Side-chain edits at the interface between a nanobody and CdiI

The surface covered by the nanobody combined hydrophobic side chains, exposed backbone and acidic loops. It belonged to CdiI, a ribonuclease toxin immunity protein from Ralstonia solanacearum. The structures and binding effects described here, however plausible, were computed rather than measured.

Target sequence: MKGALKMDLFDAGGFRNDLDRIVKSFFNSIYDQGRFVWALKLLVKKQGCVINEDYCLFPDVEGAADPSFHFEGVMFGGPDGEVIVSEDQYDEYLNLACERYIGLCPNDFRDVGEILKGKLV

Starting nanobody sequence: QVQLVESGGGMVQPGGSLRLSCAASGFTFSNYFMSWVRRAPGKGPEWVSTIFPGESRTNYADSVKGRFTISRDNAKNTLYLQMNSLKPEDTALYYCAAYDPSKRKQHWGQGTQVTVSS

Here is the predicted structure of the unmutated complex.
């Protein structure tokens, strides 16, 4: 984690609606925990990620017994709610989060780029 | 390695109560979605309830809502199921299950038998 001068990945004052807030809050959480690159490696493989009580989950009809994992799209959630977004919306948010991350942490530019090259469609 | 050990099953009359426990080890318990799943004689598995990585968000199958309460104690690595107003159709082998979304993997315990009979 960078020190007290660290900016958030997404500005809290810019959330457009509850969906936007919930999705961006997940990305803020992985950034704030210093886990952005680690989480990105999971997300590009469509593997779920949990940080504290915030999560990004992918459908798993065959592996999970809980029917909550039997959805279409990508689920984001945390203490204040959850939403399911389309795969296109997910891709847009992921790219936006990566762009913001590189802007704040330019030394990770190549690592982020290499991870994104392995992204599952 | 991931270990899940259920306990608290037994024989009870209709209308009675039981509390199941599941002791977990070998993983960071607080990062997992924890569930109870049951298998009645001659039937496939039936999902009962899930509690999210925190200690407050829960989901229940319609057949148990209002009668069963799932909870977890992340400090003790223990999952619970309080079962009240038990019915004969609740007779089953009850499994503790842990889901790791990062590996897309479900882990299972050995189960504990619950028998509801007059």
């Amino acid at each position: 984690m960078k020190g007290a001068l660290k900016m958030d990945l997404f500005d809290a004052g810019g959330f457009r609606n509850d969906l936007d807030r919930i999705v961006k809050s997940f990305f803020n959480s992985i950034y704030d925990q210093g886990r952005f690159v680690w989480a990105l490696k999971l997300l590009v493989k469509k593997q779920g990620c949990v940080i504290n009580e915030d999560y990004c989950l992918f459908p798993d009809v065959e592996g999970a017994a809980d029917p909550s994992f039997h959805f279409e799209g990508v689920m984001f959630g945390g203490p204040d709610g959850e939403v399911i977004v389309s795969e296109d919306q997910y891709d847009e948010y992921l790219n936006l989060a990566c762009e913001r991350y590189i802007g704040l942490c330019p030394n990770d530019f190549r690592d982020v780029g290499e991870i994104l090259k392995g992204k599952l469609v | 390695q991931v270990q899940l050990v259920e306990s608290g099953g037994g024989m009870v009359q209709p209308g009675g109560s039981l509390r199941l426990s599941c002791a977990a080890s070998g993983f960071t318990f607080s990062n997992y979605f924890m569930s109870w799943v049951r298998r009645a004689p001659g039937k496939g598995p039936e999902w009962v309830s899930t509690i999210f990585p925190g200690e407050s968000r829960t989901n229940y199958a319609d057949s148990v809502k209002g009668r069963f309460t799932i909870s977890r104690d992340n400090a003790k690595n223990t999952l619970y199921l309080q079962m009240n107003s038990l019915k004969p159709e609740d007779t089953a082998l009850y499994y503790c299950a842990a889901y790791d979304p990062s590996k897309r993997k479900q882990h299972w315990g050995q189960g504990t038998q619950v028998t509801v009979s007059s």

Residues are numbered sequentially along each chain, not by an antibody scheme. At the start, binder F33 lay against target L57 and F69, CDR2 reached target V50, Y55, D66 and E82, and CDR3 met the K46 to G48 loop and D60. Each round edited the baseline, meaning the best nanobody so far, and edits were carried forward only where stated.

1. The first edit was Q106E, at a CDR3 glutamine that hydrogen-bonded to the backbone of target A65. Set against the baseline, the variant was predicted to be an equivalent binder. The glutamate only grazed target G63, A64 and A65, which suggested that the original bond contributed little or was offset by small adjustments nearby.

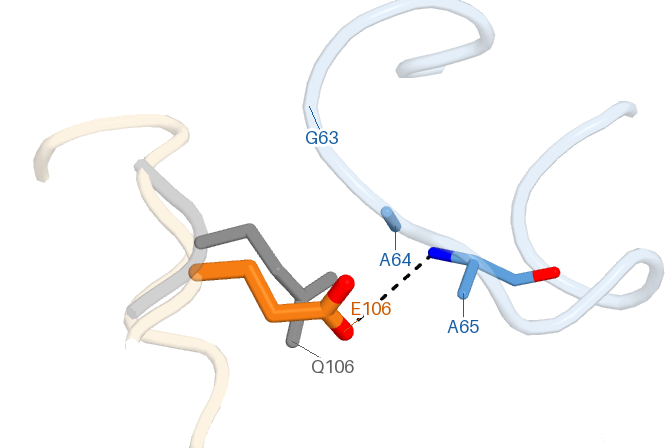
Q106E is shown beside target G63, A64 and A65, with the old side chain in gray, the new one in orange and target residues in blue. Dashes in these pictures mark polar contacts in a single prediction; the description keeps to bonds found in a majority of the models.

2. F52L replaced a CDR2 ring that rested on target Y55. The edit could be called neutral for predicted binding. Leucine kept that contact, so an aromatic ring seemed unnecessary here, although binder N59 lost its hydrogen bond to target S68 and binder R104 its salt bridge with target D60.

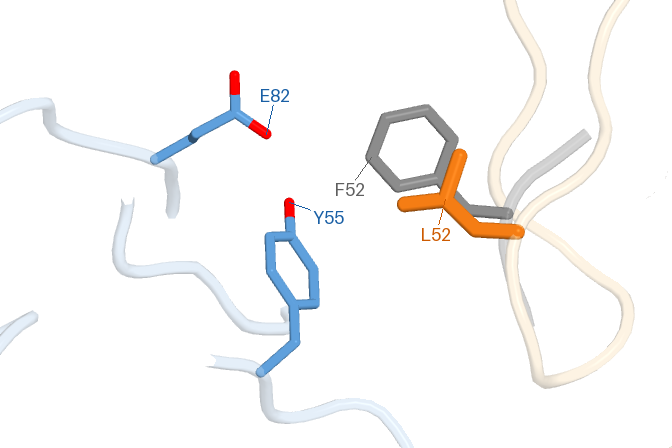
F52L is shown with target Y55 and E82.

3. Y99P replaced a CDR3 tyrosine that hydrogen-bonded to target D60 and lay against D60, A64 and F69. Predicted binding deteriorated sharply. The nanobody could no longer be placed reliably on the target. Proline offers neither an aromatic ring nor a hydroxyl, and it may also have distorted the loop.

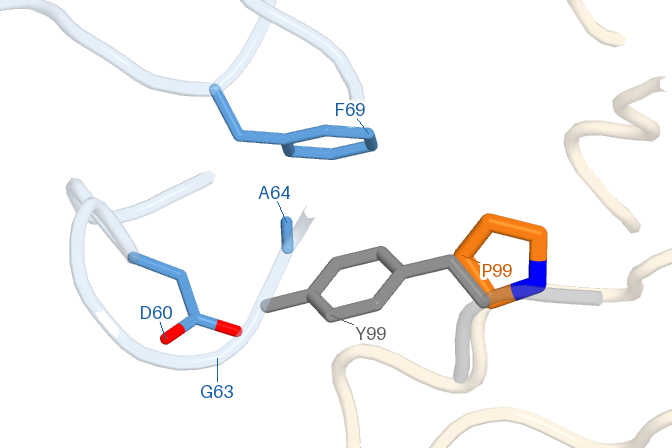
Y99P is shown with target D60, G63, A64 and F69.

4. In N31Y+F33Y+S35T+G54F, only F33 had been well engaged, on target L57 and F69, while N31, S35 and G54 brushed target V50, D66 and E53, respectively. The computed effect on binding was a reduction. Y33 met target V50 and F69, T35 grazed target A65, and neither Y31 nor F54 found a lasting partner. The added bulk apparently gained little, but no single edit could be blamed.

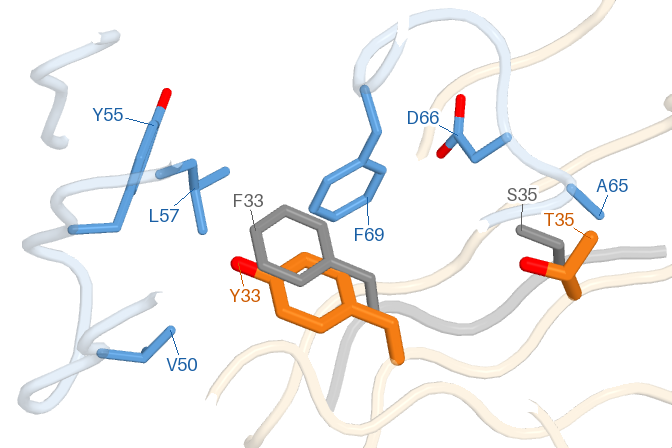
F33Y and S35T are shown with target V50, L57, A65, D66 and F69.

5. N31E+G54S altered the CDR1 and CDR2 residues that skimmed target V50 and E53. The variant was predicted to be a stronger binder and became the baseline. E31 formed a salt bridge with target R35, hydrogen-bonded to the N52 backbone and lay along V50, I51 and N52. S54 settled against target E53 and P79, and binder framework residue N74 gained a hydrogen bond to E53. Engaging these loosely held sites probably explained the gain, though the two contributions were not separated.

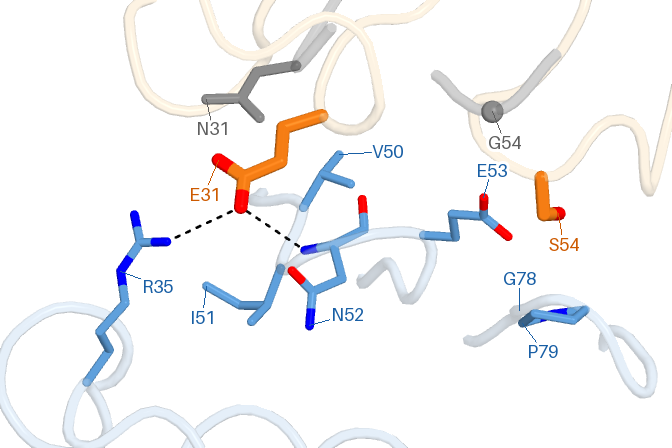
N31E and G54S are shown with target R35, V50, I51, N52, E53 and P79.

6. E31M+P53G+R57N+R104Q replaced the glutamate paired with target R35, the proline on target V50, and the arginines that met target E82 and Q47. The combination counted as a heavy loser for predicted binding. The nanobody shifted, with M31 on target W38, G53 scarcely reaching target N52, N57 hydrogen-bonded to target Y55 and Q104 to the backbone of target F58 and P59. The new bonds presumably could not make up for lost salt bridges and a more flexible CDR2.

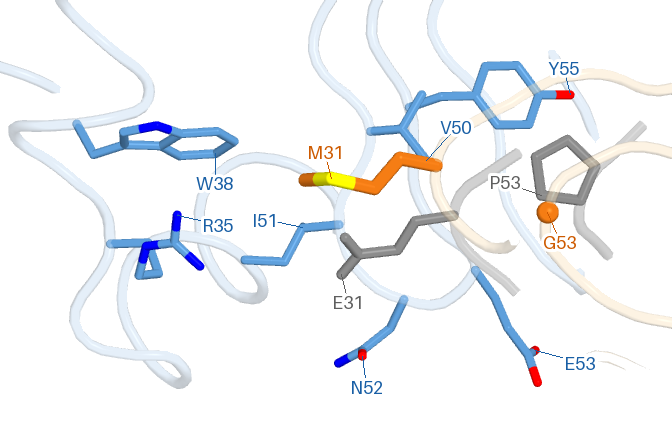
E31M and P53G are shown with target R35, W38, V50 and N52.

7. P53R alone changed the CDR2 proline resting on target V50. Modelled binding deteriorated greatly. Arginine still touched V50 and hydrogen-bonded to its backbone, but the nanobody moved and its E31 lost hold of target R35, V50 and I51. The compact proline seemed to support an arrangement that a long side chain disrupted.

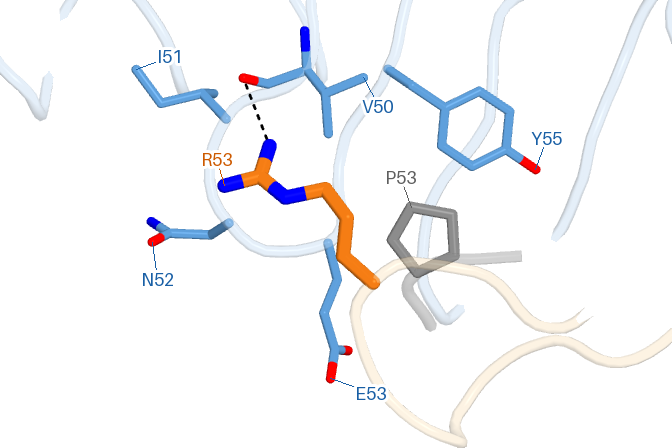
P53R is shown with target V50, I51, N52, E53 and Y55.

8. E31D+F33L+S54T+N59Q changed the partner of target R35, the ring spanning target V50, Y55, L57 and F69, the serine against target E53 and P79, and the asparagine bonded to target S68. The predicted effect on binding was a large reduction. D31 had no stable contact, L33 kept only target F69, T54 met target N52 and E53, and Q59 hardly reached the surface. Aspartate was probably too short despite its conserved charge, and leucine too small for the hydrophobic patch, but neither was tested alone.

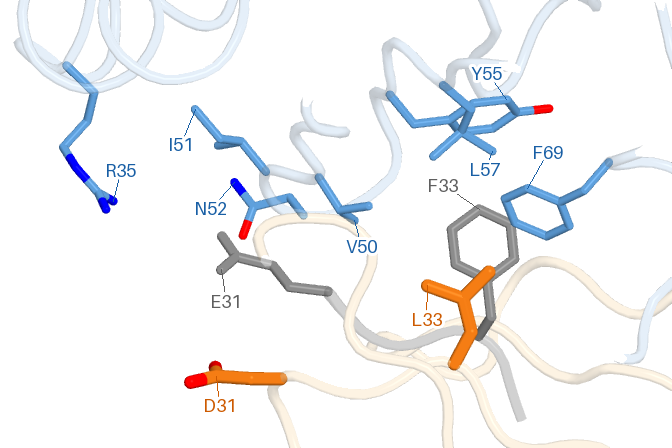
F33L and E31D are shown with target R35, V50, Y55, L57 and F69.

9. P101E replaced the CDR3 proline seated on target G48, C49, V50 and L57. Against the baseline, the variant was predicted to be a far weaker binder. No reliable binding orientation emerged, plausibly because a carboxylate is costly to bury against a largely nonpolar patch.

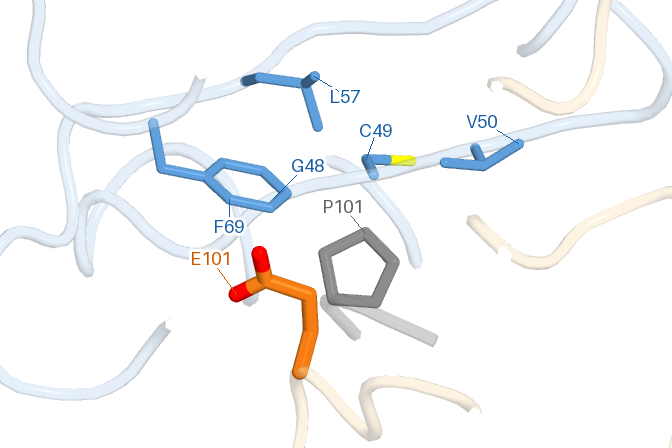
P101E is shown with target G48, C49, V50, L57 and F69.

10. P101A+R104Q changed the same proline together with the arginine lying against target Q47. The pair could be called a loser for predicted binding. A101 retained only target G48, Q104 had no steady partner, and neighbouring binder S102 lost contacts with target W38, G48 and C49. A looser CDR3 was the likely cause, with either edit possibly responsible.

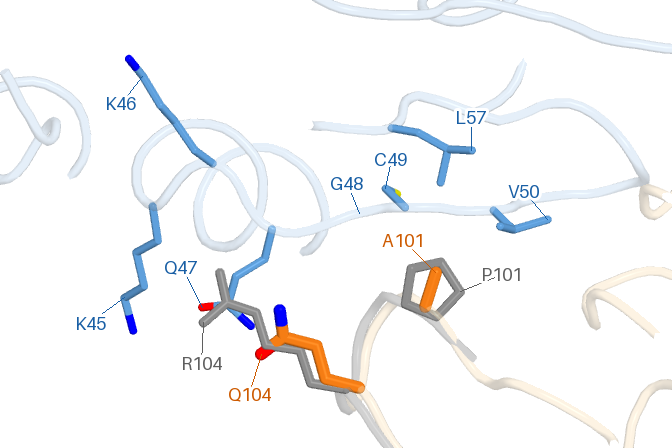
P101A and R104Q are shown with target Q47, G48, C49, V50 and L57.

11. S102A removed the hydroxyl of a serine that touched target W38, L42 and C49 and bonded through its backbone to target Q47 and G48. Predicted binding deteriorated. Alanine kept the L42 contact and the Q47 bond, while in CDR1, E31 lost its links to target R35, I51 and N52. In this baseline, the serine may have helped to seat both loops.

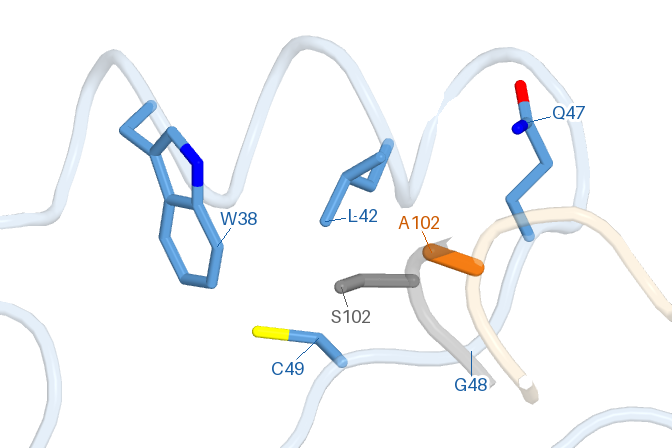
S102A is shown with target W38, L42, Q47, G48 and C49.

12. S102A+R104Q combined that serine edit with replacement of the arginine beside target Q47. Judged against the baseline, the computed effect on binding was a reduction. Q104 hydrogen-bonded to the backbone of target F58 and P59, but the nanobody was displaced, A102 only skimmed the surface, and E31 again parted from target R35. As in round 11, a disturbance in CDR3 appeared to spread to CDR1.

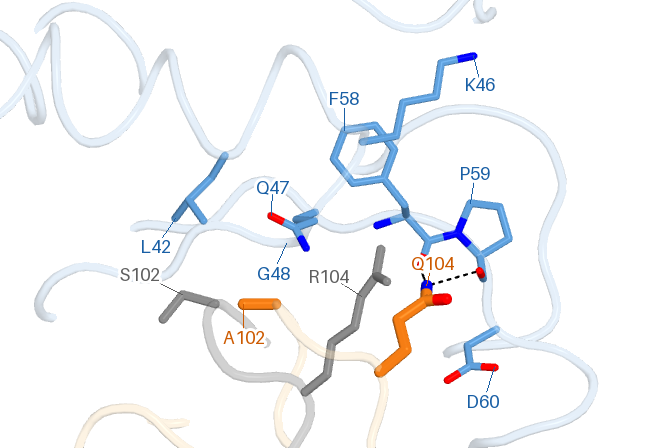
S102A and R104Q are shown with target L42, Q47, F58, P59 and D60.

13. F52R+P101A+S102A+Q106E changed the ring on target Y55 and S68, the proline and serine around target G48, and a glutamine that by then had no stable contact. The variant was predicted to be a stronger binder, and all four edits entered the baseline. R52 formed salt bridges with target D66 and E82. The backbones of A101 and A102 hydrogen-bonded to target G48 and Q47, respectively, and E106 touched target A64 and bonded to the A65 backbone. A positive charge between acidic residues was an attractive explanation, but F52R was never isolated. The other edits had previously appeared in neutral or losing variants, so their effects may have depended on context or been outweighed.

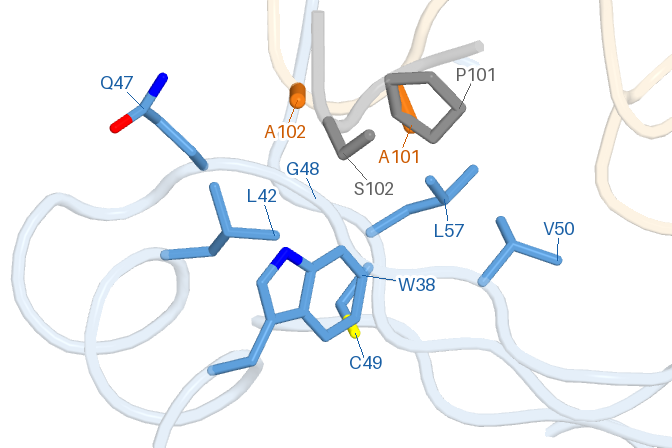
P101A and S102A are shown with target L42, Q47, G48, C49 and V50.

14. R57N+Y99W+A101M+A102L replaced the arginine on target G81 and E82, the tyrosine bonded to target D60, and the alanines bonded to target G48 and Q47. This set was a heavy loser for modelled binding. N57 hydrogen-bonded to target Y55 and G78, W99 lay on target D60 and G63, and M101 and L102 found hydrophobic partners. However, the hydrogen bonds from all three CDR3 positions disappeared, suggesting that bulk was a poor substitute for a close polar fit.

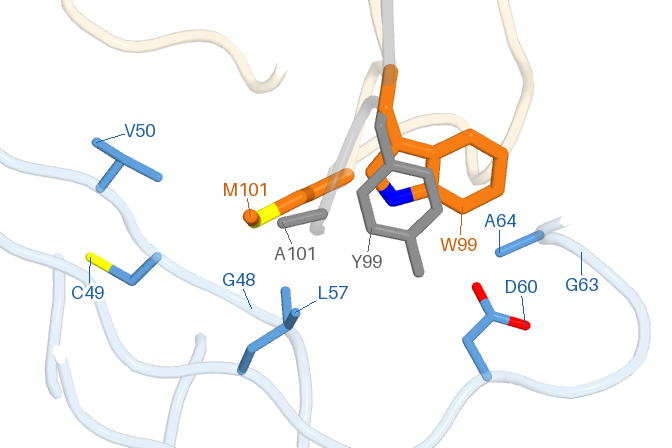
Y99W and A101M are shown with target G48, V50, L57, D60 and G63.

15. T50H+P53N changed a threonine hydrogen-bonded to target D66 and the proline now lying on target V50, E53 and Y55. Predicted binding deteriorated. H50 preserved the D66 interaction, whereas N53 traded the proline's packing for a bond to the target N52 backbone, and binder E31 slipped off target V50 and I51. This pattern pointed tentatively to the loss of proline, in keeping with round 7.

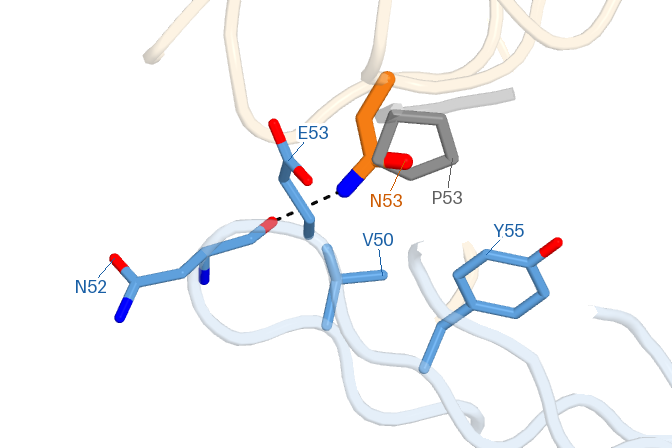
P53N is shown with target V50, N52, E53 and Y55.

16. E55G removed a CDR2 side chain that had no persistent contact with the target. The predicted effect on binding was an improvement, and the edit joined the baseline. Glycine made no lasting contact either, so the contacts did not explain the gain. Less repulsion from the acidic surface or an easier turn in the loop remained possibilities.

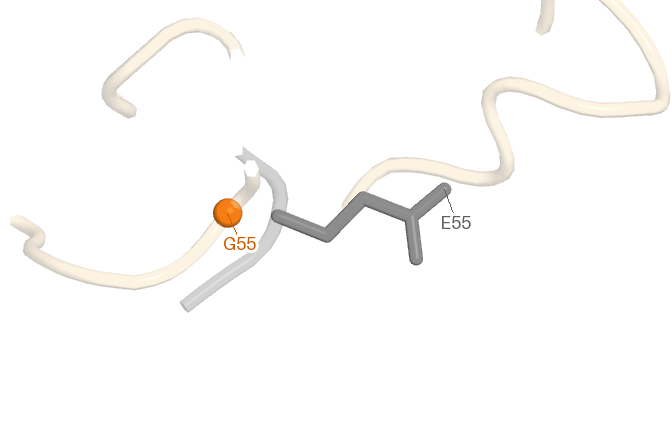
E55G is shown with no target residue near enough to be drawn.

17. E31L+P53V+S56Q+R104L changed the glutamate paired with target R35, the proline on target V50, E53 and Y55, a serine on target P79, and the arginine that bonded to the target K46 backbone and touched D60. The variant was predicted to be a much weaker binder than the baseline. L31 kept only target V50, V53 lost target Y55, Q56 stayed on P79, and L104 kept only D60. The nonpolar replacements could not form the earlier salt bridge or hydrogen bonds, which probably contributed to the decline.

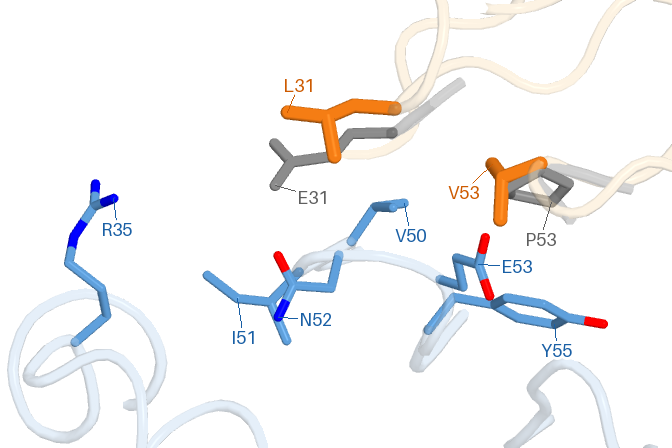
P53V and E31L are shown with target R35, V50, I51, N52, E53 and Y55.

18. S54D+A102S+K103L+R104N replaced the serine on target E53 and P79, the alanine at target L42 and Q47, an unengaged lysine, and the arginine bonded to target K46. The combination proved a heavy loser for predicted binding. S102 kept the alanine's contacts and L103 remained unengaged, but D54 brought a negative charge close to target E53, and N104 touched target D60 without bonding to K46. Charge repulsion and the shorter reach at position 104 were the likeliest causes.

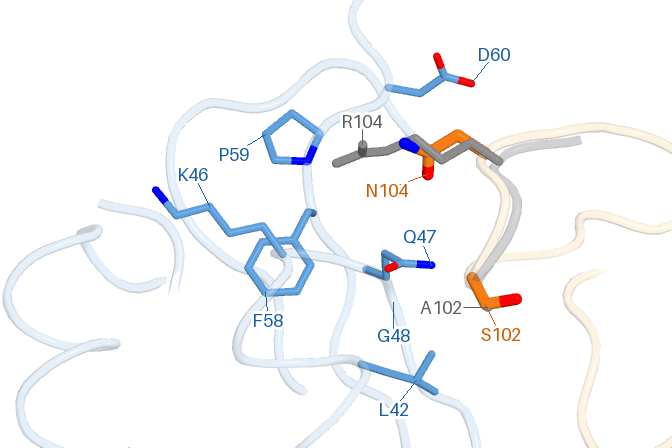
R104N and A102S are shown with target L42, K46, Q47 and D60.

The best design was the baseline established in round 16, which carried N31E+F52R+G54S+E55G+P101A+S102A+Q106E. It was predicted to bind far better than the starting nanobody, and its interface was modelled with confidence.

Final nanobody sequence: QVQLVESGGGMVQPGGSLRLSCAASGFTFSEYFMSWVRRAPGKGPEWVSTIRPSGSRTNYADSVKGRFTISRDNAKNTLYLQMNSLKPEDTALYYCAAYDAAKRKEHWGQGTQVTVSS

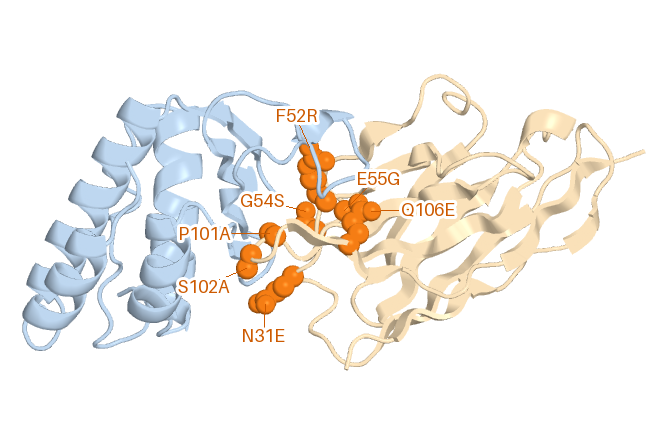
The whole final complex is shown with the target in pale blue, the binder in pale orange and the side chains that differ from the start as orange spheres.

Overall, the predictions favored a binder with aromatic contacts surrounded by matching charges. Binder F33 covered target Y55, L57 and F69, while binder Y99 combined packing with a hydrogen bond to target D60. Around them, the preferred design had a glutamate at 31, long enough to reach target R35, arginines at 52 and 57 facing target E82, and an arginine at 104 reaching the target K46 backbone. CDR2 fared best with proline at 53, serine at 54 and glycine at 55. Small residues at 101 and 102 allowed backbone bonds to target G48 and Q47, although the alanines were favored only alongside F52R and Q106E.

Single edits argued most directly against arginine at 53, proline at 99 and glutamate at 101. With less certainty, because the edits came in groups, the predictions also disfavored shortening or neutralizing E31, replacing F33 or R104, placing an acid at 54 beside target E53, and adding bulk to CDR3 at the expense of its hydrogen bonds.